A helical protein surface that mixes hydrocarbon side chains with charged ones poses a chemical problem: a binder must shield the former from water without stranding the latter. The site considered here, on ATP synthase subunit delta from a Marinimicrobia bacterium, is of this kind, and the binder is a nanobody. All structures are models, and every effect on binding is predicted from them rather than measured.

Target sequence: MQSNYKYAKTLFDLSKQTNSVNKIKNELKAVAYLYNKVSAFRLVLITKRINAENKSNIICNALNKFEPLIVEFVLILIKNNQTNNLLDIIMRFNNMCSADSNMNKISVTTASKLNDSQLDNIANIIYSKIGFKPEIDQFTDSELIGGIKLRIGNKIFDNSVSYQINQLKKTLHNM

Starting nanobody: DVQLQASGGGSVQAGGSLRLSCVASQNISTFLSLGWYRQVPGSQRERVALILGDLISYAGSVEGRFTISRDNAKNSIYLQMNNLKPEDSAVYYCRALRRQIYWGQGTQVTVSS

The predicted pose of the binder on its target:
Amino acid sequence: MQSNYKYAKTLFDLSKQTNSVNKIKNELKAVAYLYNKVSAFRLVLITKRINAENKSNIICNALNKFEPLIVEFVLILIKNNQTNNLLDIIMRFNNMCSADSNMNKISVTTASKLNDSQLDNIANIIYSKIGFKPEIDQFTDSELIGGIKLRIGNKIFDNSVSYQINQLKKTLHNM
Amino acid sequence: DVQLQASGGGSVQAGGSLRLSCVASQNISTFLSLGWYRQVPGSQRERVALILGDLISYAGSVEGRFTISRDNAKNSIYLQMNNLKPEDSAVYYCRALRRQIYWGQGTQVTVSS
């Protein structure tokens, strides 16, 4: 496993554990901006002329408004001499966020187009189950014989036949 | 809140070993980082070892001699200190990050030449 992947994966898993993925993503965007556009910030991170303890003190002061997780993460990069990999690590973190956020998208497939009221009703039902409003993509499939097909992440709920309707009920009950 | 109870300090001769323990009042699997710091009077606290998720780091002065570990079943963090030197003499503090930073009360390590 590449070192940069391990750093990004650790940060991602900790962010998910605390339900802070979006906040951490936004703060990393700010850190990437500082690295790219503020030469003093970049210099502190990459110079060999400042020891790790002094770098750590400067970074703690510079990022004192950031989530403690972000501060701790940058400090461990400093100590492990990984600060020149910061942008790649952030890119890998963002890729993990994008892959994970596909679970927040809901694909709804029906035999005929749903109106806005029907779509709002579906969104509200899903919201009541998962605690946030999903982004719904609506599709039609004329070969679908009645019913609704839902895709949530990698799971597909299909009630187009009576047996499959029973399987969907079991799956939704267990969700 | 989180309480951290450090123990295992003492006096040893140079070249000796000590194992520090820190017991948390809450499940340590919920913590973002766990670590050991040390402080000599008149100086700032120095990070000795840190666990952040799957990542571990050590101060250069202790790398290869000290090992940080955790036992989630016992809610405990350890610092195994081998080949101790007089310059390792300090008060050692365990530290944890959850939503905020928590410190233990410290345990004295004294290494005589």

Numbering runs sequentially along each chain, not by an antibody convention. Each mutant carries one substitution in the nanobody and is compared with the reference, the best design so far, which is initially the starting sequence.

With L55E, predicted binding is greatly reduced. Leu55, in CDR2, rests against Lys6, Tyr7, Thr10 and Ile76 of the target, whereas the glutamate mutant cannot be placed with confidence. A carboxylate is probably costly to bury here, even with a lysine nearby.

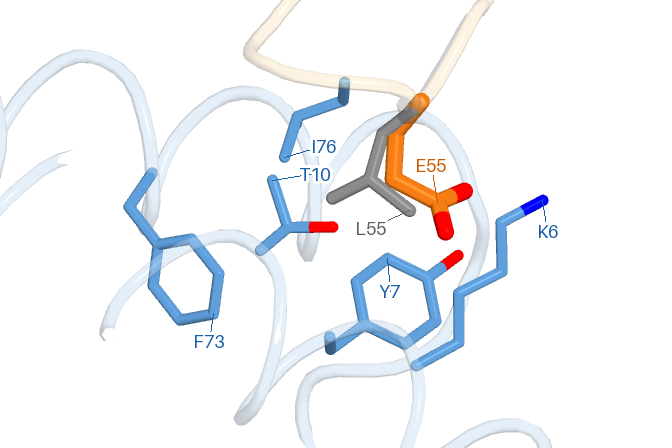
L55E overlaid on the reference pose near target Lys6, Tyr7, Thr10 and Ile76, with the old side chain gray, the new one orange and target residues blue. Each close-up shows one of several predicted models, with close polar atoms joined by dashes; the text goes by what most predictions agree on, which may be fewer bonds.

L52K is expected to reduce affinity sharply. In the same loop, Leu52 lies among the target's Leu14, Glu72, Phe73 and Ile76, and with lysine no reliable binding mode emerges. Any attraction to Glu72 apparently fails to repay the burial of a charge among hydrophobic neighbors.

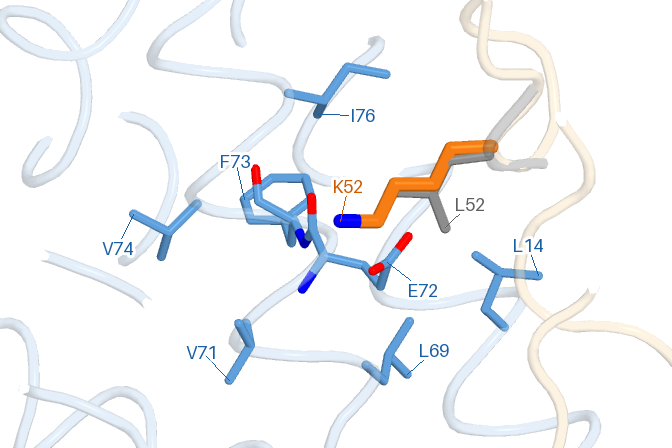
L52K overlaid on the reference pose, with target Leu14, Glu72, Phe73 and Ile76.

Computed binding goes up with S29T, in CDR1. Threonine keeps serine's backbone hydrogen bond to target Gln17, while the nanobody's Thr30 loses its own bond to that residue and Leu32 leaves target Thr18. These contacts do not explain the gain. The mutant becomes the reference.

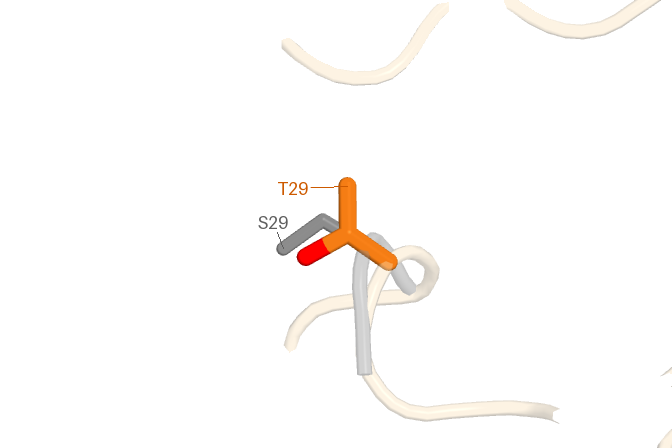
S29T, with no target residue near enough to be drawn.

R95H is expected to hurt. Arg95, in CDR3, forms a salt bridge with target Glu72, which histidine replaces with a hydrogen bond. Leu32 regains target Thr18, but Leu52 loses Glu72. A shorter, mostly neutral side chain is probably a poorer partner for the carboxylate.

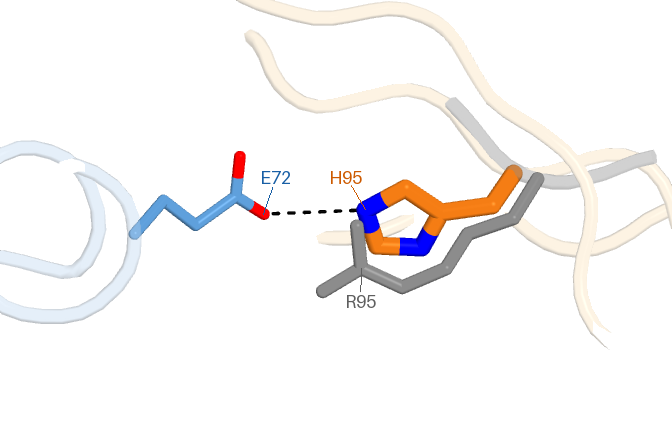
R95H beside target Glu72.

For L55H, predicted binding is reduced. Histidine retains leucine's contacts with target Tyr7, Thr10 and Ile76 and hydrogen-bonds to Thr10, but loses Lys6. CDR1 gains contacts with target Gln17 and Thr18, while Leu97 slips off Glu72. The polar ring seems to occupy the site without matching leucine's hydrophobic fit.

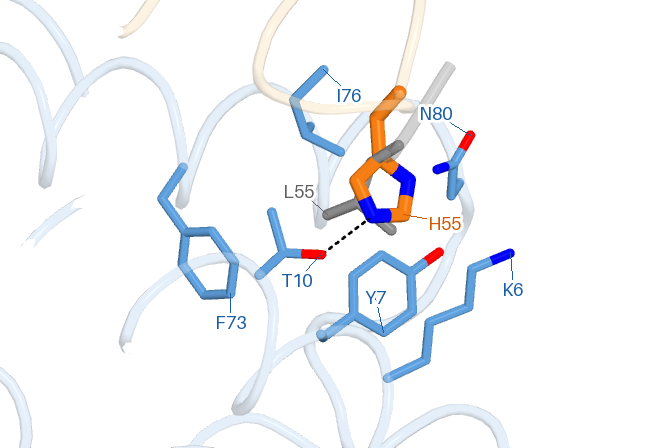
L55H among target Lys6, Tyr7, Thr10 and Ile76.

D54M is expected to enhance affinity. Asp54, in CDR2, only grazes target Lys6 and Thr10, whereas methionine lies against both and reaches Lys9. Lysines might seem to call for an acid, but their stems are hydrocarbon, and a flexible nonpolar chain can plausibly cover them. The reference now carries S29T and D54M.

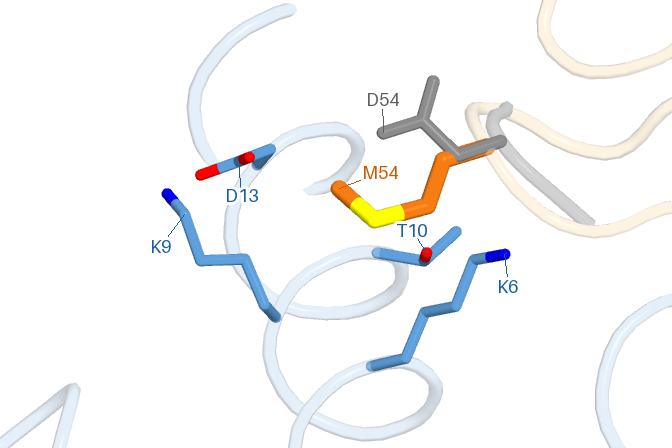
D54M with target Lys6, Lys9, Thr10 and Asp13.

L97R leaves predicted binding essentially unchanged. Like leucine, arginine at this CDR3 position contacts target Pro68 and Glu72, and it adds a salt bridge to the latter. The nanobody's Leu32 also reaches Pro68, and Leu55 and Ile56 reach target Gln2. The new ion pair may only offset the cost of stripping water from its charges, and Leu97 is retained.

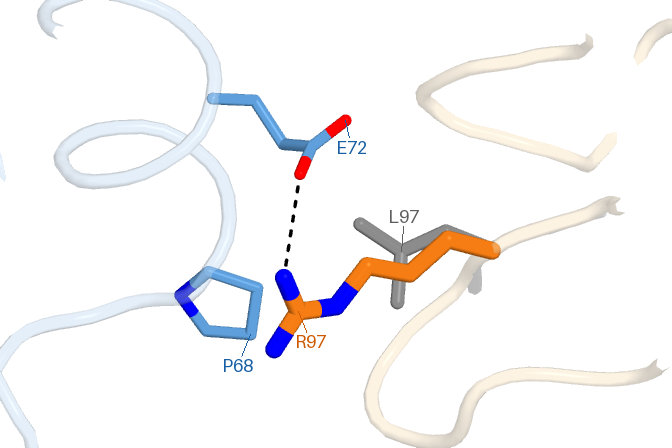
L97R beside target Pro68 and Glu72.

With G53A, computed binding goes down steeply. Gly53, in CDR2, skims target Thr10 and Leu14, and alanine makes fuller contact with Leu14. Although Leu50 gains target Ile76, Leu52 loses Glu72, Met54 loses Thr10 and Ser57 loses Ile76. The methyl group may displace the loop, or the backbone may need a conformation that favors glycine.

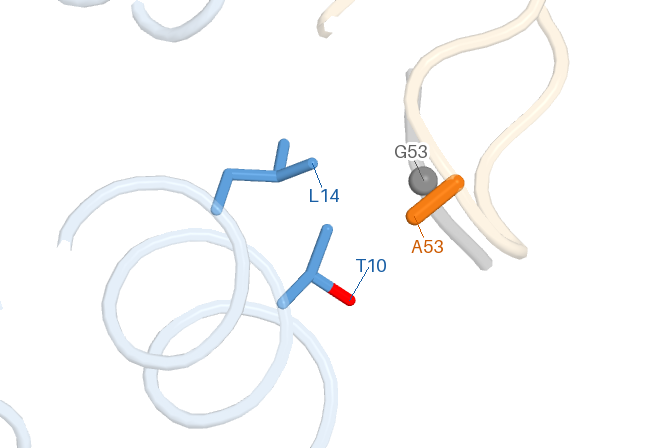
G53A facing target Thr10 and Leu14.

R95F is expected to hurt severely. Phenylalanine cannot reproduce arginine's salt bridge to target Glu72, and the modelled complex becomes uncertain. Together with the histidine mutant, this suggests that the position tolerates a side chain less well as its ability to pair with the carboxylate declines.

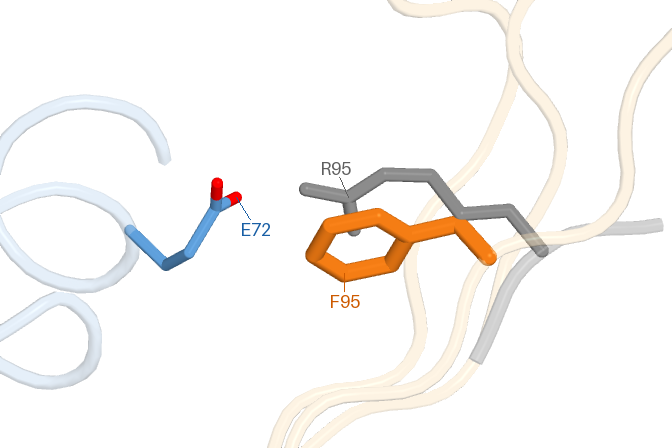
R95F with target Glu72.

Predicted binding is reduced by T29H. The backbone hydrogen bond to target Gln17 persists, so the contacts again offer no explanation. The side chain may instead influence the shape of CDR1.

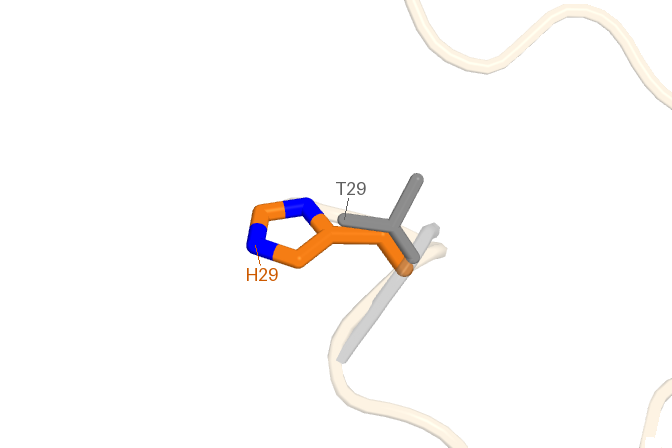
T29H, with no target residue within drawing distance.

S57G is expected to help. Ser57, in CDR2, leans on target Ile76, whereas glycine only brushes Ile76, Lys79 and Asn80. The gains appear elsewhere: Ser33 settles against target Glu72, and framework Arg47 forms a salt bridge with target Glu53 and a hydrogen bond with Asn57. Removing the side chain may let the nanobody seat itself better. This substitution joins S29T and D54M in the reference.

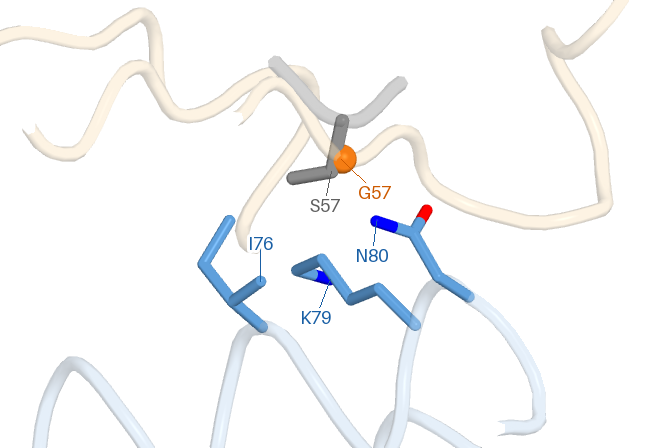
S57G near target Ile76, Lys79 and Asn80.

With L50I, predicted binding is about the same. Leu50, in CDR2, contacts target Ile76, while its isomer sits only loosely against Ile76 and Glu72. That contact appears to contribute little, and the reference keeps leucine.

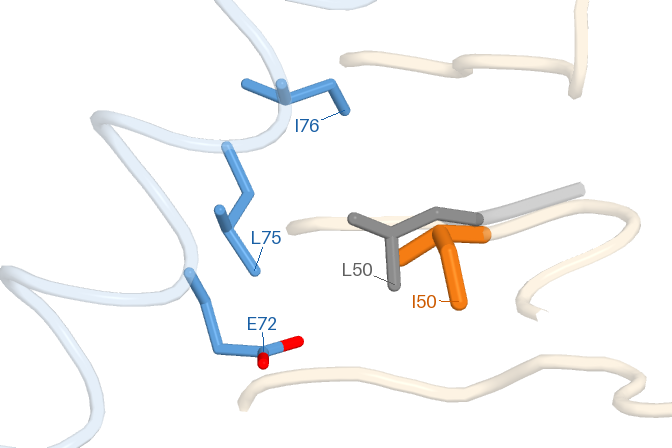
L50I with target Glu72, Leu75 and Ile76.

L52Q is expected to reduce affinity drastically. Leucine's fit against target Leu14, Glu72, Phe73 and Ile76 gives way to a complex with no dependable geometry. Because glutamine is neutral, charge alone is unlikely to account for the lysine result, and polarity itself seems unwelcome here.

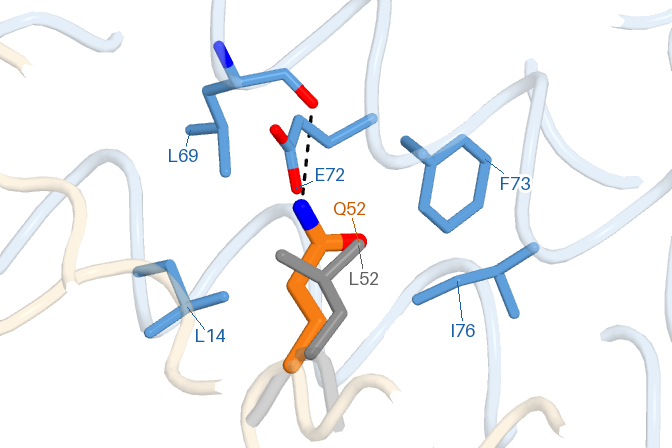
L52Q overlaid on the reference pose, with target Leu14, Glu72, Phe73 and Ile76.

Computed binding goes down markedly with L97F. The ring keeps leucine's contact with target Pro68 but not with Glu72, against which Ser33 also ceases to pack, although Leu55 gains target Phe73. Since arginine is tolerated, the difficulty is probably the rigid aromatic shape rather than size alone.

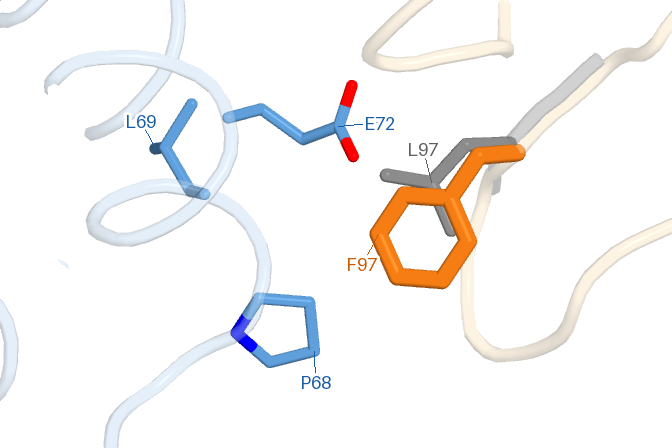
L97F beside target Pro68, Leu69 and Glu72.

For L55A, predicted binding is strongly reduced. A methyl group is presumably too short to span target Lys6, Tyr7, Thr10 and Ile76 as leucine does, and the mutant finds no convincing pose. Alongside the glutamate and histidine mutants, this implies a need for both bulk and nonpolar character.

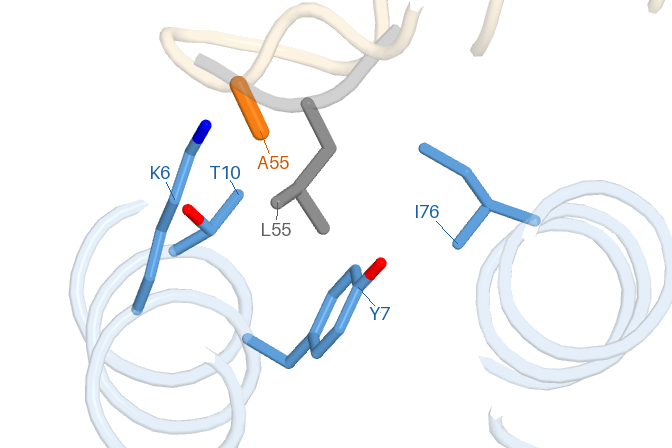
L55A overlaid on the reference pose, with target Lys6, Tyr7, Thr10 and Ile76.

The best design overall combines S29T, D54M and S57G. Its predicted binding is greatly improved over the start, and its interface is modelled with confidence.

Final nanobody: DVQLQASGGGSVQAGGSLRLSCVASQNITTFLSLGWYRQVPGSQRERVALILGMLIGYAGSVEGRFTISRDNAKNSIYLQMNNLKPEDSAVYYCRALRRQIYWGQGTQVTVSS

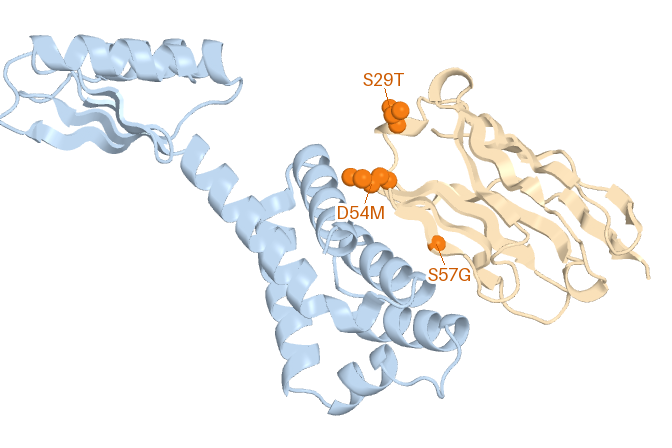
The final complex, with the target pale blue, the nanobody pale orange and the side chains that differ from the start as orange spheres.

For this target, the predictions favor a hydrophobic CDR2 supported by complementary charges. Leu52 covers the patch around target Leu14, Phe73 and Ile76, Leu55 spans Tyr7, Thr10 and Ile76, and Met54 extends the coverage along Lys6 and Thr10. Target Glu72 is best served by Arg95, with Ser33 supplying a hydrogen bond, while Arg47 pairs with target Glu53. Glycine is preferred at nanobody positions 53 and 57, and threonine at 29, although the final model shows no contact there. Position 50 accepts leucine or isoleucine, and 97 accepts leucine or arginine. The predictions disfavor polar or charged side chains at 52 and 55, truncation at 55, even a methyl group at 53, loss of the positive charge at 95, and an aromatic ring at 97.